Minibinder variants against a PaaI family thioesterase

The starting design was a 71-residue helical minibinder that lay across several strands and the adjoining loops of its target, a PaaI family thioesterase from Bacteroidota. All structures and outcomes described here were predicted by computation, and none was measured in an experiment.

Target sequence: MYLMKNIHPIVQKMLADDRMTAWLKAEVLESSPGFCRVEMVAREEMANGFGIVHGSITFALADSAIAFAANAHGRHAVSLNTSIRHLAPVKIGDRLVAEATVTTLKHRIVNVDAIILNQNGDRVADVQATGYRKKEEW

Starting binder sequence: SLDERLEAEFAGLTESKQRSFLHVLVAELREEEAAGSGKAREPARDTRRYIRVYLRYLERVGAPELLRILQ

In silico complex, binder last:
Amino acid sequence: MYLMKNIHPIVQKMLADDRMTAWLKAEVLESSPGFCRVEMVAREEMANGFGIVHGSITFALADSAIAFAANAHGRHAVSLNTSIRHLAPVKIGDRLVAEATVTTLKHRIVNVDAIILNQNGDRVADVQATGYRKKEEW
Amino acid sequence: SLDERLEAEFAGLTESKQRSFLHVLVAELREEEAAGSGKAREPARDTRRYIRVYLRYLERVGAPELLRILQ
């Protein structure tokens, strides 16, 4: 069954040259102005010697989802500040889903919240970001 | 007014976010100016207007370290 593959045109443009998101092997499941859902599976090379995935991986997935959600509004947006809270460990083989939602869209400022869930629906991280909106449009 | 809205949204940021904001704003202006002078440089004119809004605000509230970023 083919359910959904509508990826916002701006996000398609961003994905074309996004080497970090490609390295994660992340897949955009849904995108629209102000929203993005991205999925990945944590790999062995992302973990420490105990099989715990580095928090930088969770951050990178969230950062991509945040960027896609913010930029899909039409103007280029870049990050000013991002904070992450790590709520549960991530293990090799975990399926991570990041869901990013724009909470504030102003003239030069965009605020975005993201949550990251594992395959069991456990919240493994919360992320808050503030972005700068350029004049340049996509 | 747009100037009042621009000031209000900037004033609502924490100081660390204001610092980052100003660095990106200056970088954006420099990019716009480098893109060419004879054509459609309305983005740079708008960006210089925004800088003036933030400069006046920073002078009024007495934020010399942030002011230096706009220098």

Binder helix 2 covered the strands, with F21 and V24 against target L80 and Y132, while its E28 formed a salt bridge with target R108. Helix 1 ran beside the target loop from K106 to R108, whose backbone hydrogen-bonded to binder E9. Between these helices, binder L13 rested on target I109. Helix 3 brought D46 to target K135 and Y50 to target R108. Each candidate was made from, and compared with, the best design at that point, called the parent sequence.

1. V24I, in helix 2, left predicted affinity essentially unchanged. Valine had packed against target L80 and Y132, and isoleucine kept both while extending to target V78. The site appeared to have room for another methyl group but little to gain from it, so the starting design remained the parent sequence.

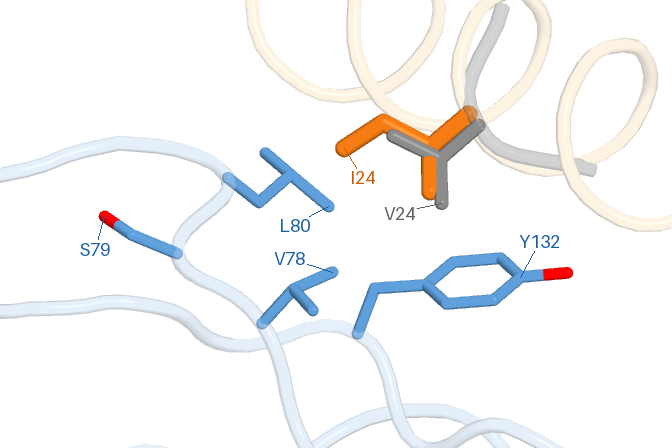
V24I is shown with the old side chain in gray, the new one in orange, and target V78, S79, L80 and Y132 in blue. Throughout, dashed lines are the polar contacts of just the one model drawn; a bond that most other predictions lack is treated as absent in the text.

2. With L25A, also in helix 2, predicted affinity rose. Leucine had leaned on target Y132, and the much smaller alanine still did. The contacts did not explain the gain, though leucine may have been bulkier than the space beside that ring comfortably allowed. L25A was carried forward.

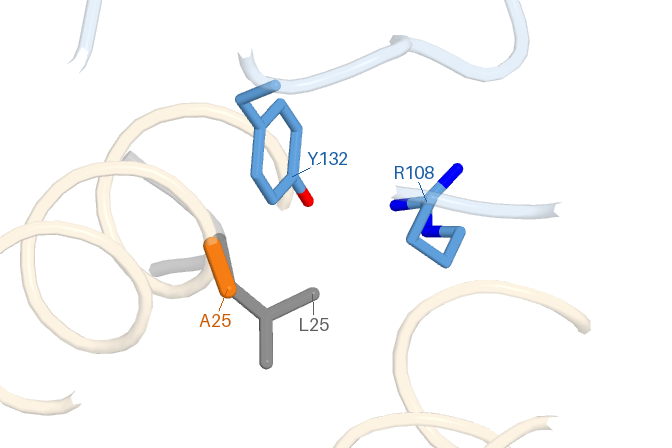
L25A is shown beside target R108 and Y132.

3. The helix 2 candidate E28D was predicted to bind far worse. Aspartate kept the salt bridge with target R108 and the hydrogen bond to target Y132, but lost glutamate's packing on target K134 and its hydrogen bond to the backbone of target K135. Binder D46 also stopped packing against that lysine. One methylene shorter, the acid apparently could not span both target loops in this setting, and the candidate was dropped.

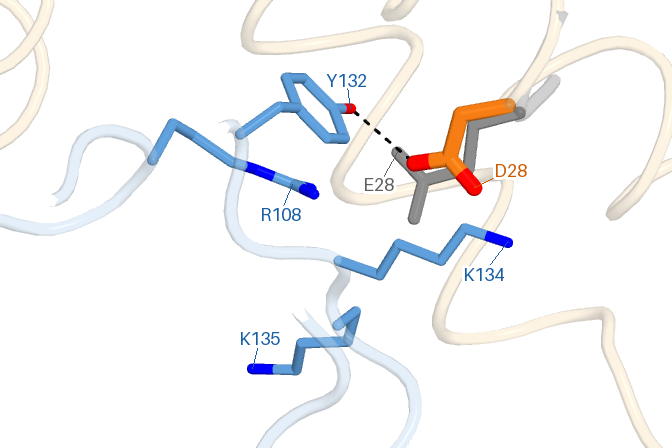
E28D is shown among target R108, Y132, K134 and K135.

4. Y50I, in helix 3, made predicted affinity fall steeply. Tyrosine had lain against both target R108 and K135, whereas isoleucine reached only the arginine. Binder D46 switched its salt bridge from target K135 to R108, and binder L6 lost contact with target R108. A short, branched hydrocarbon seemed a poor substitute for a long ring with a polar tip between two basic side chains. The parent sequence kept Y50.

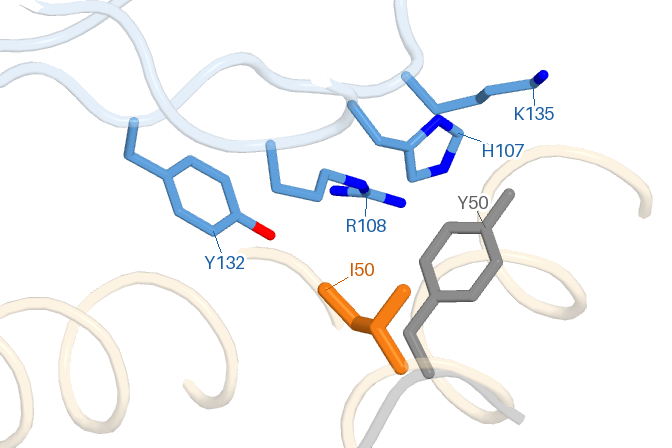
Y50I is shown with target H107, R108, Y132 and K135.

5. E9Q+K17M, in helices 1 and 2, was predicted to bind much worse and was set aside. Binder E9 had hydrogen-bonded to the backbone of target H107, R108 and I109, while glutamine bonded only to that of target K106. Methionine still touched target T130 but gave up lysine's hydrogen bond to it and the contact with target N81. A carboxylate can accept bonds from several backbone amides at once, which made E9Q a plausible cause, but the two mutations were not separated.

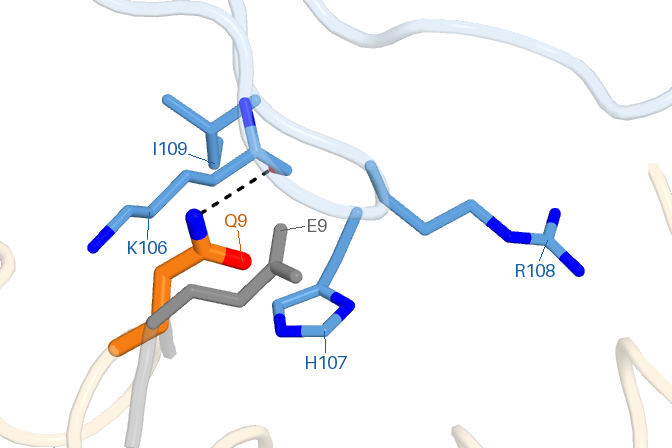
E9Q is shown against target K106, H107, R108 and I109.

6. Predicted affinity fell sharply with L13Q, in the loop between helices 1 and 2. Leucine had covered target I109, but the candidate could not be placed reliably on the target, so its contacts were unknown. A polar amide probably suited this hydrophobic spot poorly. L13 was retained.

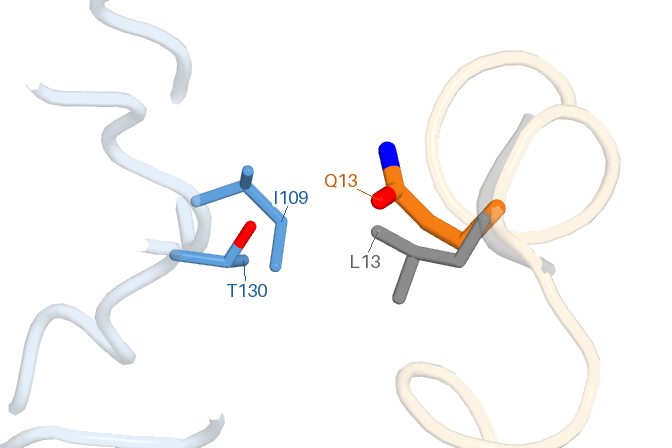
L13Q is laid onto the parent sequence's pose, near target I109 and T130.

7. For A25I+D46E, in helices 2 and 3, predicted affinity fell. Isoleucine touched target Y132 as alanine had, and glutamate stayed against target K135 without aspartate's salt bridge. That lysine instead paired with binder E32 and hydrogen-bonded to binder T47 and the backbone of P43. These new bonds did not rescue the candidate, which was discarded. Either renewed bulk at position 25 or the rearranged charge pairing could have been responsible.

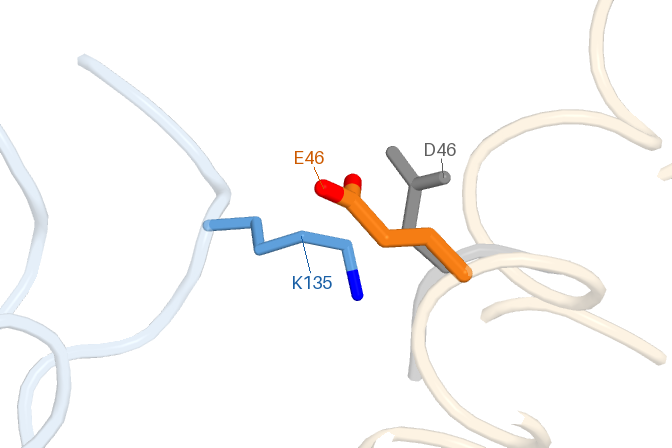
D46E is shown next to target K135.

8. L2Y+A25I, in helices 1 and 2, was predicted to bind far worse. Tyrosine kept leucine's contact with target H107 and added a hydrogen bond, isoleucine again met target Y132, and binder L6 came away from target R108. Both candidates containing A25I had now lost ground, consistent with a preference for a small residue there, although neither tested it alone. The parent sequence stayed as it was.

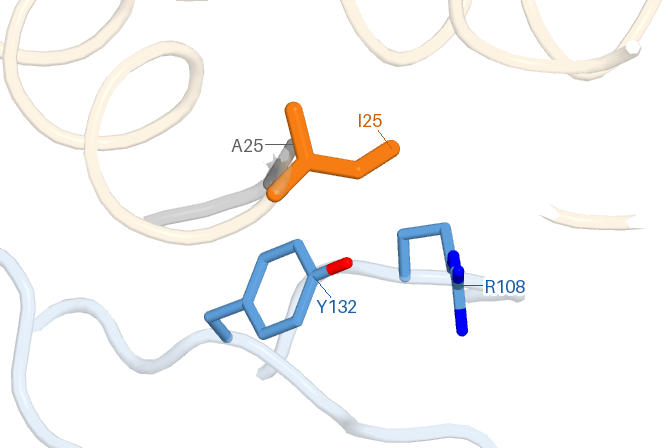
A25I is shown beside target R108 and Y132.

9. When E28D+Y50E changed helices 2 and 3 together, predicted affinity rose. Binder D28 held target R108 and Y132 but lacked the longer side chain's bond to the backbone of target K135. At position 50, tyrosine's packing on target R108 and K135 gave way to a salt bridge with target R108 and a hydrogen bond to target H107. Binder T47 also gained a hydrogen bond to the arginine, while binder L6 lost touch with it. Since E28D alone had been very costly, Y50E more than compensated in this setting, probably by surrounding target R108 with polar partners. Whether E50 needed the shorter D28 was not tested. Both mutations entered the parent sequence.

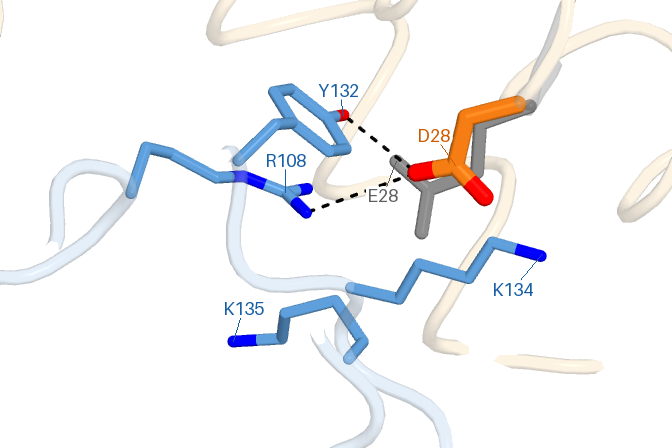
E28D is shown with target R108, Y132, K134 and K135.

10. L6I+P43A, in helices 1 and 3, was predicted to bind better. Isoleucine only grazed target H107, where leucine had packed, whereas alanine settled against target K135, which proline had hardly reached. Binder E50 also gained packing on target H107. Replacing proline with a good helix former may have helped seat helix 3, but neither mutation could be credited alone. The pair was carried forward.

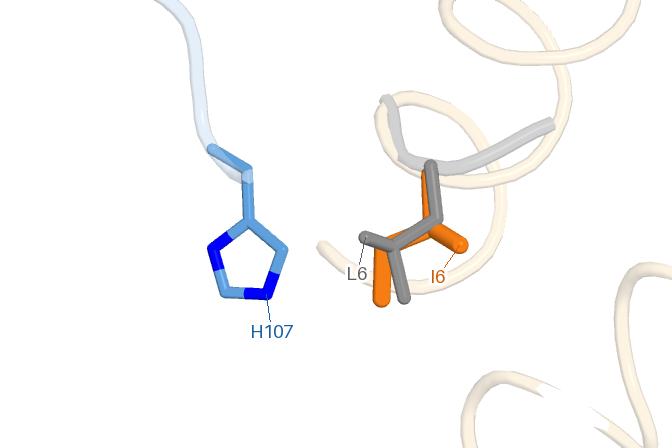
L6I is shown near target H107.

11. E9D+F21R, in helices 1 and 2, brought a large fall in predicted affinity and was rejected. No dependable arrangement of the complex emerged. In the parent sequence, E9 had gripped the target loop backbone, and F21 had sat among target L80, R108, I109 and Y132. Arginine would put a positive charge in a largely hydrophobic site beside another arginine, and aspartate might fall short of the loop, so either could have contributed.

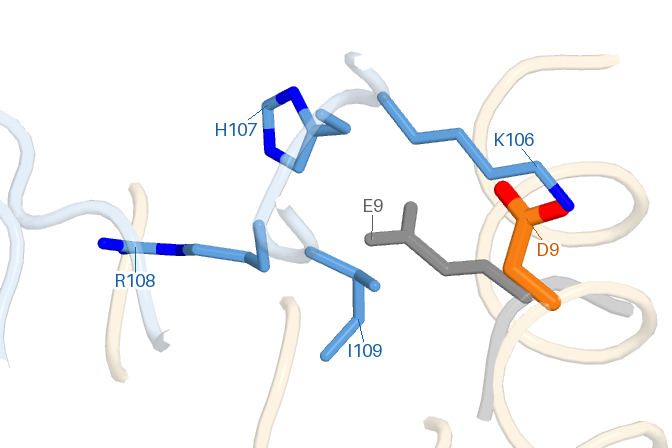
E9D is overlaid on the parent sequence's pose, with target K106, H107, R108 and I109.

12. Predicted affinity held about level with I6V in helix 1. Valine, like isoleucine, made only glancing contact with target H107, which suggested that one methyl group mattered little at this edge of the interface. The parent sequence kept I6.

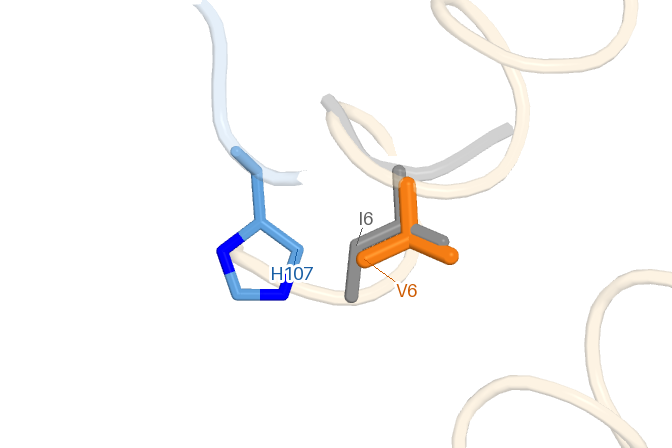
I6V is shown near target H107.

13. E9D+A43Y, in helices 1 and 3, was predicted to bind about as well as the parent sequence, which it did not replace. Aspartate lost the backbone hydrogen bonds to target H107, R108 and I109 but formed a salt bridge with target K106. Tyrosine kept alanine's contact with target K135 and added target E136. These gains may have offset the lost bonds. Because E9D was tolerated here, F21R became the likelier cause of the fall in candidate 11.

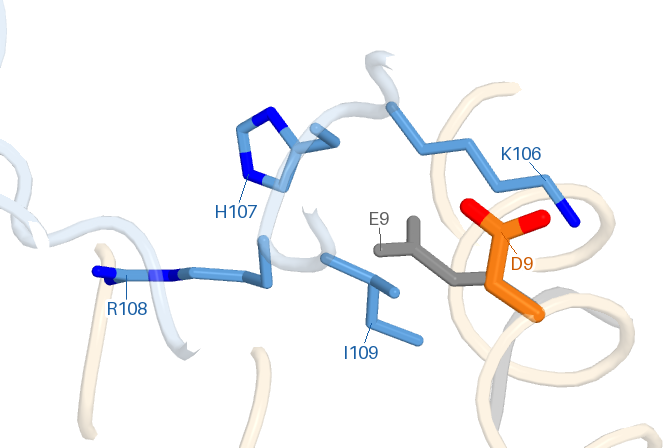
E9D is shown against target K106, H107, R108 and I109.

14. F21V, in helix 2, sent predicted affinity down sharply. Of the ring's four partners, target L80, R108, I109 and Y132, valine retained only the last. The effect spread along the helix: binder V24 left target L80, binder A25 left target Y132, and binder D28 lost its salt bridge with target R108. New polar contacts with target K134 and K135 did not make up the difference. Phenylalanine appeared to set the position of the whole helix, and it was retained.

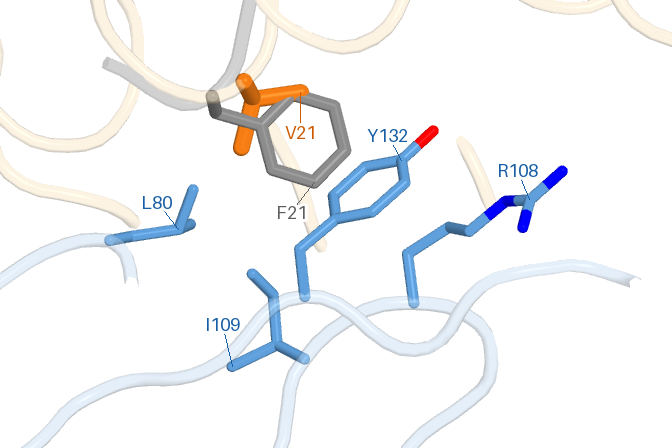
F21V is shown among target L80, R108, I109 and Y132.

15. The candidate D28Y+T47Q, in helices 2 and 3, was predicted to bind much worse. Tyrosine packed against target V78, Y132 and K134 but gave up aspartate's salt bridge with target R108 and hydrogen bond to target Y132. Glutamine bonded to target Y132, where threonine had bonded to target R108. Binder E31 also lost its salt bridge with target K134, and binder A43 and D46 their packing on target K135. Taking two partners from the arginine probably hurt, though each mutation's share was unknown. Neither was kept.

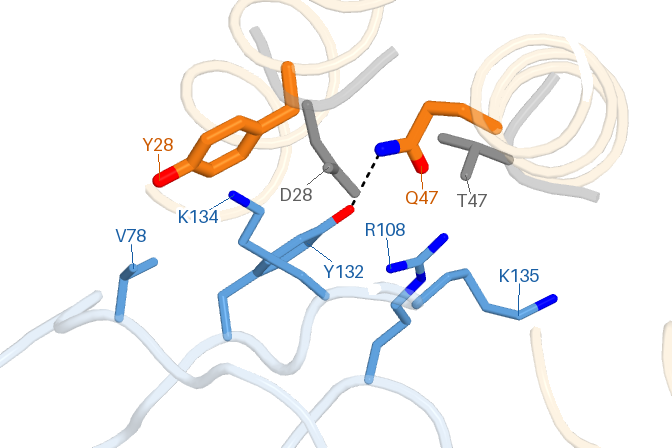
D28Y+T47Q is shown with target V78, R108, Y132, K134 and K135.

16. With E9F+E50K, in helices 1 and 3, predicted affinity fell a long way, and the candidate was dropped. Its placement was too uncertain for contacts to be read. Both glutamates had engaged the target loop around H107 and R108. A phenyl ring could not reproduce the hydrogen bonds to that backbone, and lysine would face the arginine with a like charge, so both mutations were plausible causes.

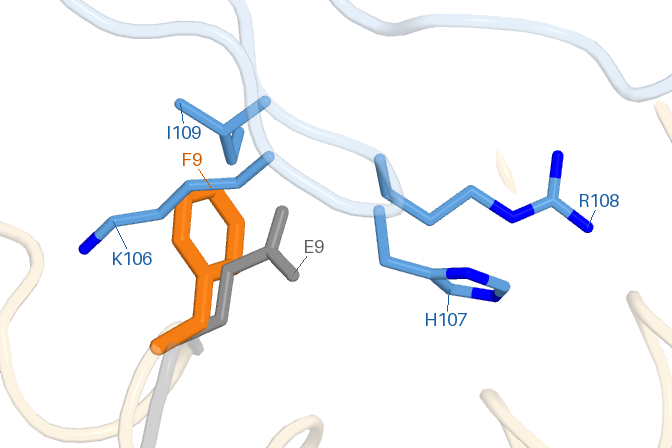
E9F is laid onto the parent sequence's pose, beside target K106, H107, R108 and I109.

17. F21Y+T47M, in helices 2 and 3, was predicted to bind worse. Tyrosine preserved all of phenylalanine's packing partners. Methionine lost threonine's hydrogen bond to target R108 and only brushed that residue and target Y132, while binder D46 stopped packing on target K135. The contacts pointed toward T47M, although a cost for burying the tyrosine hydroxyl could not be excluded. The parent sequence was unchanged.

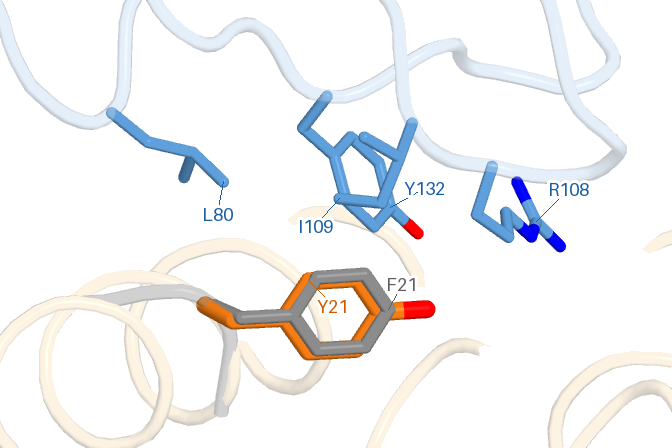
F21Y is shown among target L80, R108, I109 and Y132.

18. E50F, in helix 3, lowered predicted affinity and was not adopted. The ring lay against target H107 and R108 but could make neither glutamate's hydrogen bond nor its salt bridge. Binder D46 picked up a salt bridge with target R108, and binder E9 gained a hydrogen bond to target H107 while losing those to the backbone of target R108 and I109. Packing alone seemed unable to replace the acid here.

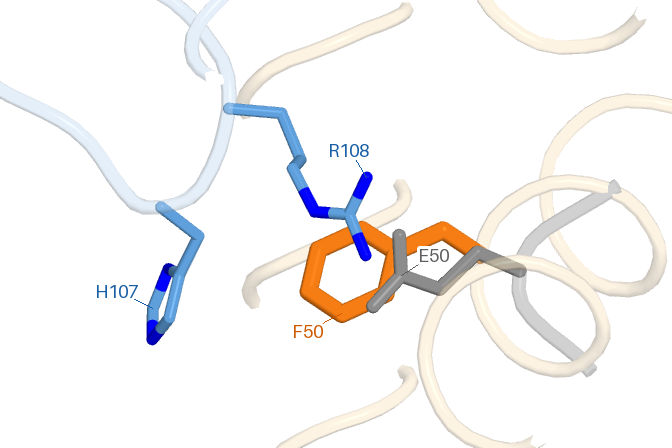
E50F is shown beside target H107 and R108.

The best design overall was candidate 10, which carried L6I+L25A+E28D+P43A+Y50E. It was predicted to bind far better than the starting design, and its interface was modelled with confidence.

Final binder sequence: SLDERIEAEFAGLTESKQRSFLHVAVADLREEEAAGSGKAREAARDTRREIRVYLRYLERVGAPELLRILQ

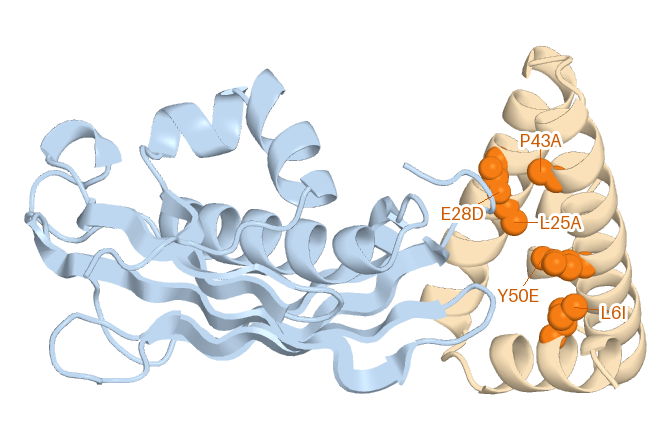
The whole final complex is shown with the target in pale blue, the binder in pale orange, and side chains that differ from the start as orange spheres.

On the target's strands, the predictions favored hydrophobic cover for L80, I109 and Y132. That meant phenylalanine at binder position 21, leucine at 13, valine or isoleucine at 24, and a small alanine at 25. Valine at 21 and glutamine at 13 were each very costly alone, and arginine at 21 and extra bulk at 25 also looked best avoided.

On the target's basic loops, they favored acidic and hydrogen-bonding partners, above all binder D28, T47 and E50 around target R108. These positions had to be judged together, since aspartate at 28 fared badly with tyrosine at 50 and well with glutamate there. Binder E9 held the neighboring backbone, and only a candidate that kept an acid at that position tolerated its replacement. Binder E31 and D46 paired with target K134 and K135, while binder positions 6 and 43 appeared more permissive. The predictions generally disfavored trading the polar groups at 9, 28, 47 or 50 for hydrophobic bulk, or placing a positive charge near target R108.